Designing a minibinder against a GSKIP domain-containing protein

The site on this GSKIP domain-containing protein from Aculeata mixes two kinds of chemistry. Leucine, valine and aromatic side chains lie along a helical surface, with charged and polar groups beside them. A binder has to cover the greasy parts while leaving the polar ones either a partner or access to water. All structures and effects on binding here come from computational prediction and scoring, not from measurement.

Target sequence: MIMKEEANNEKPNEQQWVLEAQAIIDDVKQHVTDIKVSNKLRNSNQSFHLNLTTLEGSRFCIEVSSAGFTIVGNEHDDATSKRENERFETPYSLLNFVSLQYKDSFGSSLVHRLEQLNDSSKFN

Starting binder: MSLEEIVDEAQKDLRVRSPEQFMLLFEALKKVVPEKSDEEIQEAIEKVAEKHGLDEIKEGFKEELRQ

Folding the sequences together gives this model.
Amino acid sequence: MIMKEEANNEKPNEQQWVLEAQAIIDDVKQHVTDIKVSNKLRNSNQSFHLNLTTLEGSRFCIEVSSAGFTIVGNEHDDATSKRENERFETPYSLLNFVSLQYKDSFGSSLVHRLEQLNDSSKFN
Amino acid sequence: MSLEEIVDEAQKDLRVRSPEQFMLLFEALKKVVPEKSDEEIQEAIEKVAEKHGLDEIKEGFKEELRQ
């Protein structure tokens, strides 16, 4: 039963956080082992939770809210380690802080793509 | 392809959208086209960011480049 197919762009509703979560996941998924919405913690437009596994295998639970991206646990589905000083404005800043291999993976993808483009173009 | 065009394609393909990601792009370009000066690379990146309406991100990138 799809009721308002076009309302997602303009209407605040209970599903807005789902769209935001998916956009974040799509932006970083190639550079982490896994990132998914927690289905054990309460999620709403006010805050929702992502379970992160970095390329190093480190696990985190991340709360996303108007205050930003906060590490709330050192395990999936865990919001018991409230450290407000580990709050980031973007998912990229958080990943740069916890995952050296994220930085390496993103940087390597840039080098690889630039090499492809440069090989098809000779401006030396 | 010009440097600006190469930067533009890479920015789109890898969804470069933050000052930190633009800094990584800058460092990658220094490796791939070492014959280009830092100023040439910076200018190309700034033009691409402006083209895509990323003016605040561009300013963050410039600030990080200054240290």

In the starting model, binder helix 1 lies against target S109, L110, R113, L114 and L117. The following loop reaches target D27 and Y92, and binder helix 2 runs from target Y92 and F106 to N118. Each variant is made from the template, meaning the best design so far, and compared with it. Swaps always refer to the binder.

1. Q21H is level with the template by the score and is not kept. At the near end of helix 2, histidine touches target Y92 and F106 as glutamine does, and adds a hydrogen bond to target Y102. That bond brings no evident gain here.

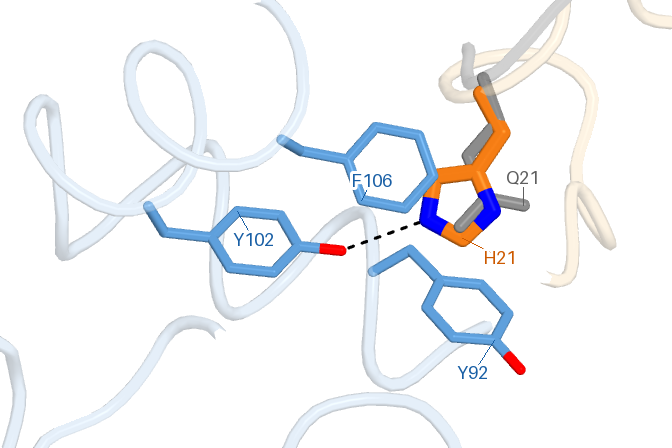
Q21H beside target Y92, Y102 and F106, with the old side chain in gray, the new one in orange and target residues in blue. In every panel, a dashed line is a polar contact in that particular model; a bond that most other predictions lack is treated as absent in the text.

2. R15H/A28I/V33N is far inferior by the score. In the binder loop, H15 replaces the salt bridge to target D27 with a hydrogen bond and packing. On helix 2, I28 reaches target L114 as well as L110 and V111, but binder V32 loses target V111 and L114. Loop position 33 only grazes target N118, before and after. The lost charge pair or crowding at 28 could be responsible, but the swaps are not separated.

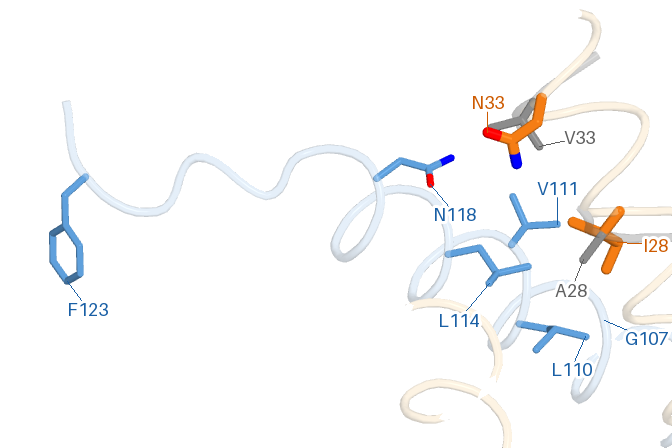
A28I and V33N with target L110, V111, L114 and N118.

3. K36R leaves the score about where it was, and the template stands. Neither side chain makes lasting contact with the target from this loop position, and the charge is conserved.

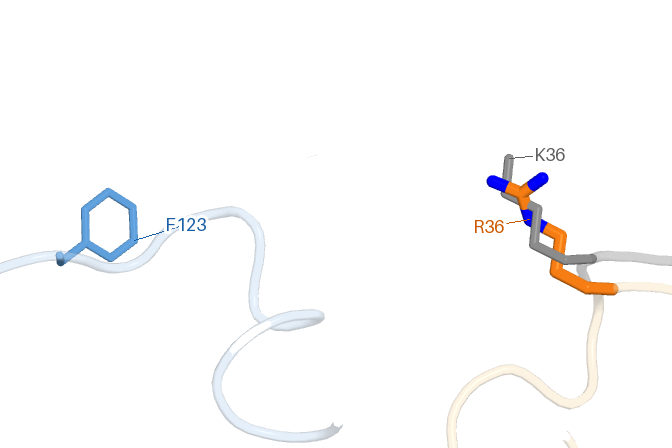
K36R shown with target F123.

4. By the score, E9F/L14Y/V32Y is far inferior. In the template, E9 and L14 on helix 1 cover target L117 and S109/L110 respectively, while V32 on helix 2 meets target V111, L114, E115 and N118. The variant cannot be placed reliably on the target, so its contacts are unknown. Three aromatic rings may be too much bulk for this interface.

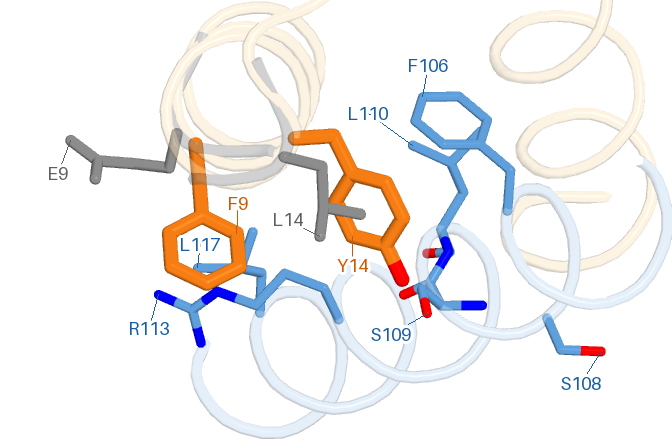
L14Y and E9F, overlaid on the template's bound position, with target F106, S109, L110, R113 and L117.

5. E20N is inferior by the score. At the start of helix 2, glutamate hydrogen-bonds to target S93, whereas the shorter asparagine only brushes target N96. Binder S18 also loses target Y92. The swap seems to remove an interaction without supplying a replacement.

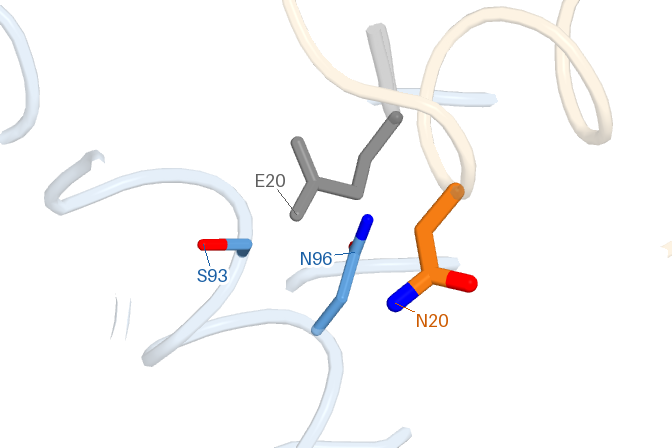
E20N with target S93 and N96.

6. D13E scores about the same as the template and is left behind. From helix 1, either acid lies against target R113 and forms a salt bridge with it, so the pairing appears to tolerate an extra methylene.

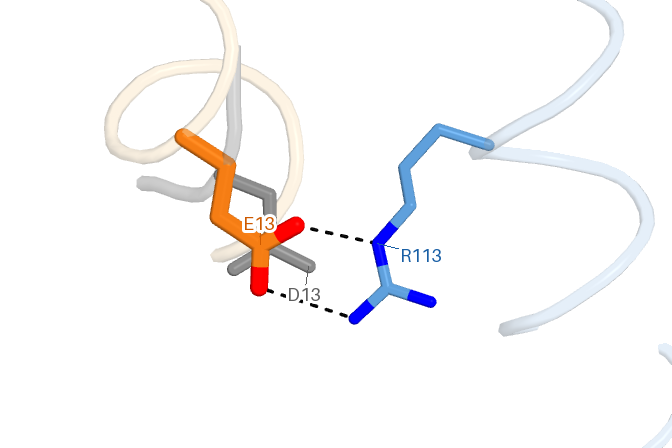
D13E beside target R113.

7. E9A/K31M/K36E makes little difference to the score and is not adopted. Binder A9 still touches target L117, suggesting that this contact does not need the carboxylate. Position 31 on helix 2 remains at the fringe of target V111, and position 36 stays clear of the interface.

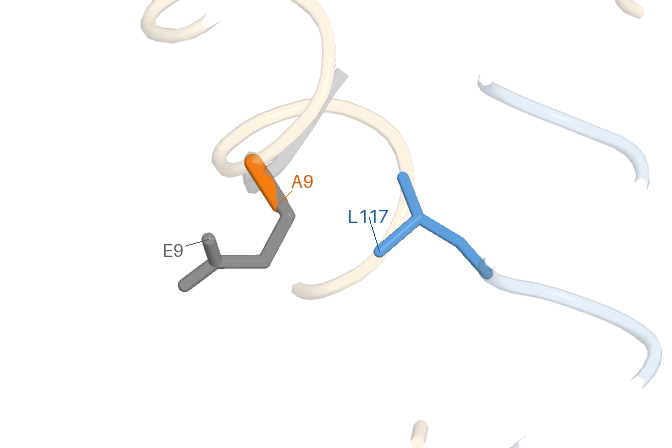
E9A beside target L117.

8. With E35Q, the score is essentially unchanged, as is the template. This loop position has no persistent target contact as either acid or amide, which probably explains the indifference to charge.

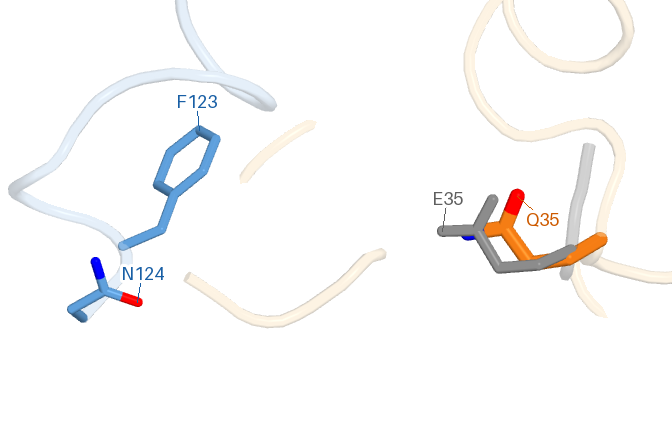
E35Q shown with target F123 and N124.

9. L29W/V32R/K36F is far inferior by the score. Binder L29 and V32 on helix 2 both cover target L114 in the template, while K36 lies outside the interface. No dependable bound arrangement emerges for the variant. A large indole and a positive charge plausibly suit this hydrophobic patch poorly, though neither is tested alone.

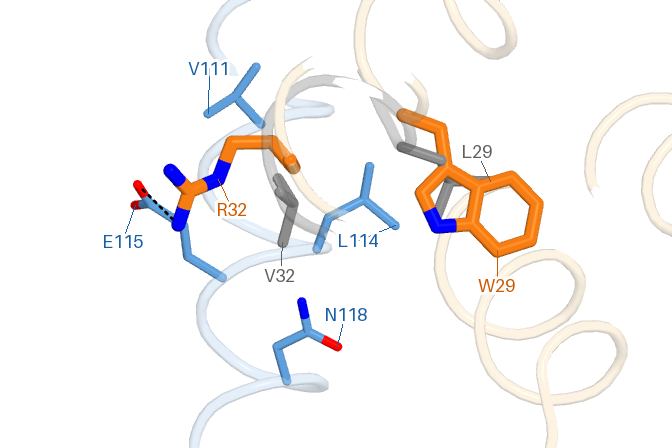
V32R and L29W with target V111, L114, E115 and N118.

10. The score puts A10L/A28I/E35A down as far inferior. On helix 1, L10 extends alanine's contact with target L114 to R113 and L117. Binder I28 stays on target L110 and V111, and position 35 remains unengaged. Meanwhile binder I6, L24 and L25 lose target L117, F106 and L114 respectively. The larger side chains may wedge the surfaces apart, despite some new contacts elsewhere. A28I also appears in variant 2, which makes it a suspect without isolating it.

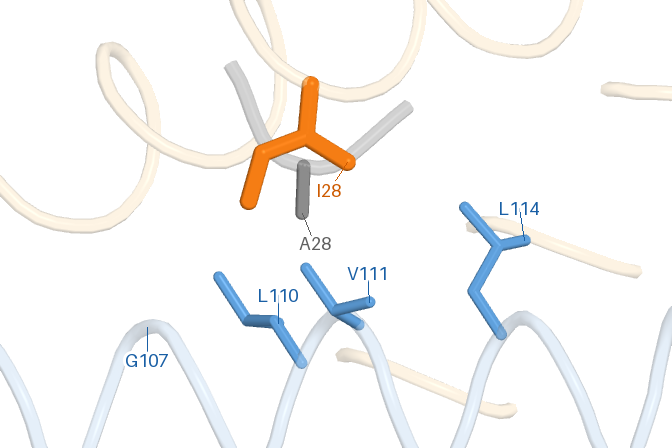
A28I with target G107, L110, V111 and L114.

11. R15K is on a par with the template by the score and is not carried forward. Lysine preserves the salt bridge to target D27, suggesting that either positive side chain serves in this loop.

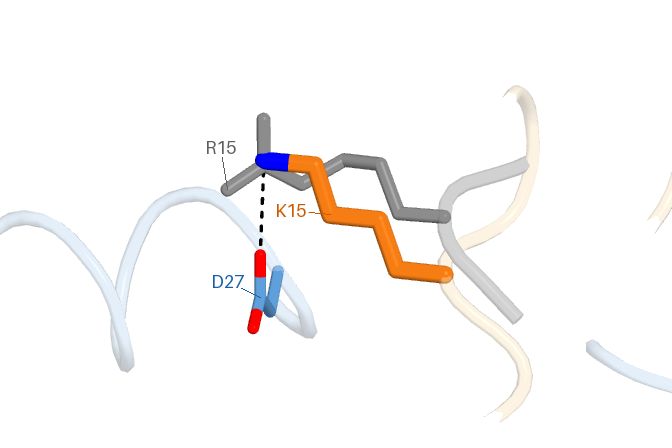
R15K beside target D27.

12. E9I/L25V/A28E proves inferior by the score. Binder I9 keeps target L117, but on helix 2, V25 gives up target L110 and L114 for F106. Binder E28 brings a carboxylate against target G107, L110 and V111, none of which offers a countercharge. Binder A10 and L29 also lose target L114, although I6 shifts onto it. Thinner packing and a partly buried charge are both plausible costs.

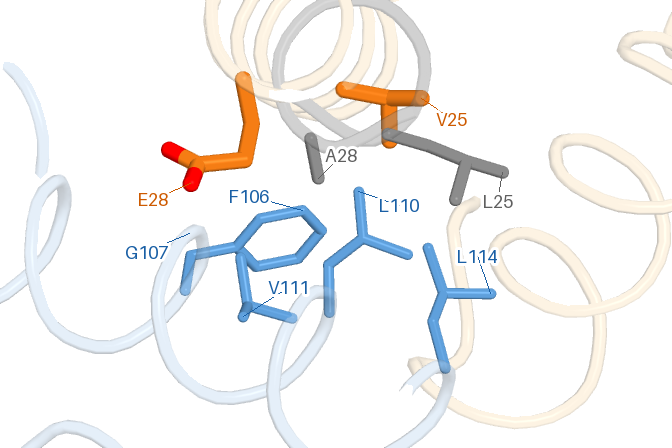
A28E and L25V with target F106, G107, L110, V111 and L114.

13. L14V/Q21H/V33F is superior by the score and becomes the template. Binder V14 keeps target S109 and L110 and adds F106 and R113. Binder H21 again hydrogen-bonds to target Y102, and F33 rests against target N118, a contact that binder V32 gives up. Since Q21H alone is neutral, the gain probably involves the compact valine, the longer reach of phenylalanine, or the swaps working together.

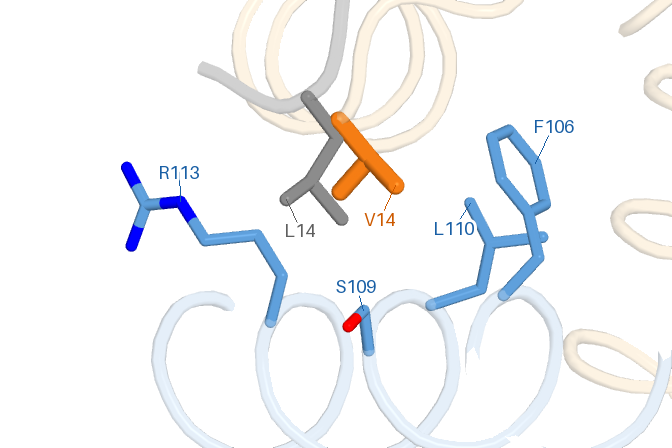
L14V with target F106, S109, L110 and R113.

14. H21F is inferior to the new template by the score. Phenylalanine retains target F106 but loses Y92 and cannot make the hydrogen bond to Y102. Binder M1, A10 and V14 shed contacts too. The position seems to prefer a smaller, polar side chain, a description that fits both histidine and glutamine.

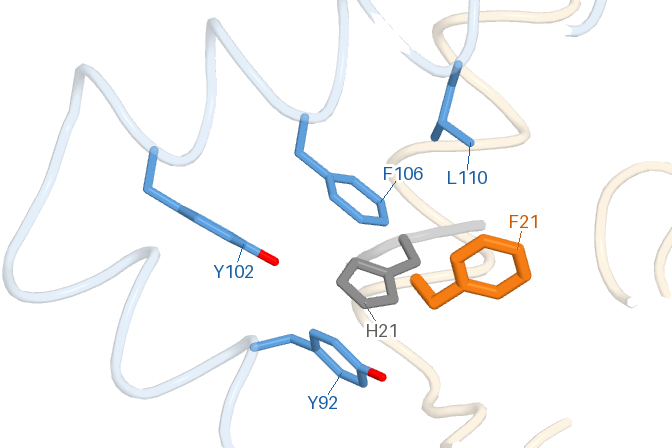
H21F with target Y92, Y102, F106 and L110.

15. By the score, E20M is superior, and it joins the template. Methionine trades the hydrogen bond to target S93 for packing against target N96 and K103, and binder L24 also gains that lysine. Its long, flexible chain can lie along the hydrocarbon part of a lysine. Taken with E20N, this suggests that reach matters more than negative charge here.

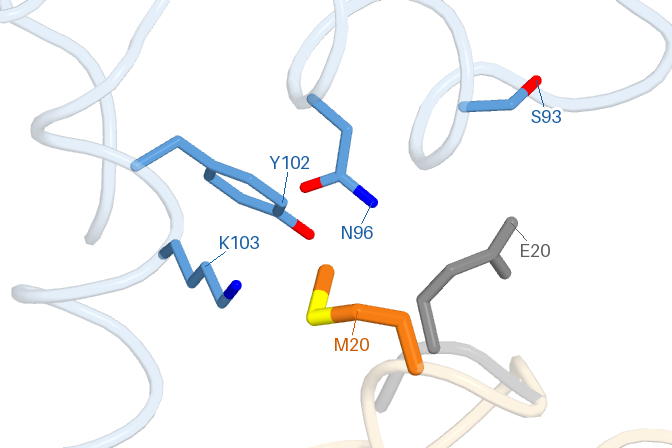
E20M with target S93, N96, Y102 and K103.

16. A10V/V16P/I41A is superior by the score, and all three swaps are kept. Binder V10 holds target L114 and adds R113. Loop residue P16 touches target F106 as valine does, and position 41 on helix 3 makes no regular contact either way. Binder S18, V32 and F33 gain target Y92, N118 and L114 respectively. Valine may fill space that leucine overfills, and proline may stiffen the loop, but their shares are unknown.

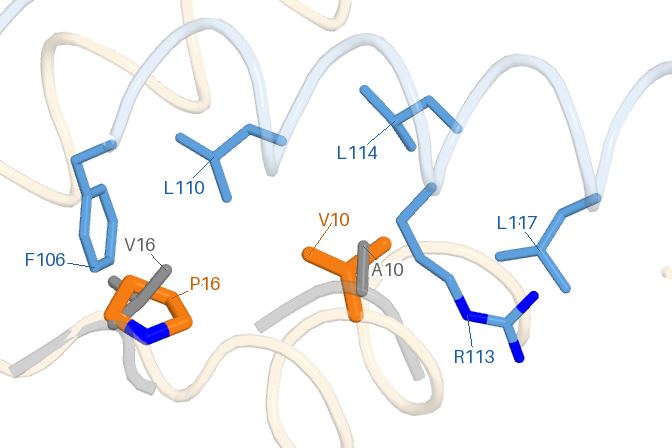
A10V and V16P with target F106, L110, R113, L114 and L117.

17. D13R/H21A/L25F comes out far inferior by the score. Binder R13 puts a positive charge next to target R113 in place of the salt bridge. Binder A21 keeps target F106 but loses Y92 and Y102, while F25 adds target L114 to L110. Charge repulsion and the lost contacts at 21 are likely costs, and the bulk at 25 could also contribute.

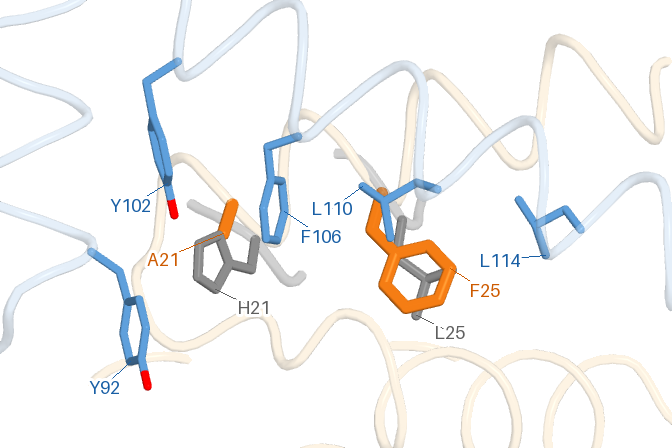
H21A and L25F with target Y92, Y102, F106, L110 and L114.

The best design is variant 16, which carries A10V/L14V/V16P/E20M/Q21H/V33F/I41A. It is far superior to the start by the score, and its interface is predicted with confidence.

Final binder: MSLEEIVDEVQKDVRPRSPMHFMLLFEALKKVFPEKSDEEAQEAIEKVAEKHGLDEIKEGFKEELRQ

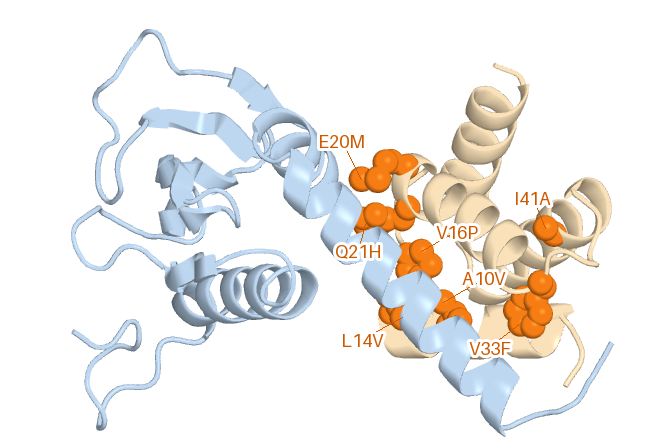
The whole final complex, with the target in pale blue, the binder in pale orange and side chains that differ from the start as orange spheres.

The predictions favor a binder that covers target F106, L110, V111, L114 and L117 with nonpolar side chains of modest size. Binder I6, V10 and V14 do this from helix 1, P16 from the loop, and L24, L25, A28, L29 and V32 from helix 2. A larger ring fits just past the helix at binder position 33, against target L114 and N118.

Around that core, they favor an acid at binder position 13 for target R113, and arginine or lysine at 15 for target D27. Binder position 21 suits histidine or glutamine among the target's aromatic rings. Position 20 does best with methionine, which lies against target Y102 in the final model. Binder positions 9, 31, 35 and 36 tolerate some variation.

The predictions disfavor asparagine at binder position 20 and phenylalanine at 21. Less certainly, because the evidence comes from combined swaps, they argue against enlarging A28, placing leucine at 10, putting aromatic rings at 14, 25, 29 or 32, and introducing positive charge at 13 or 32.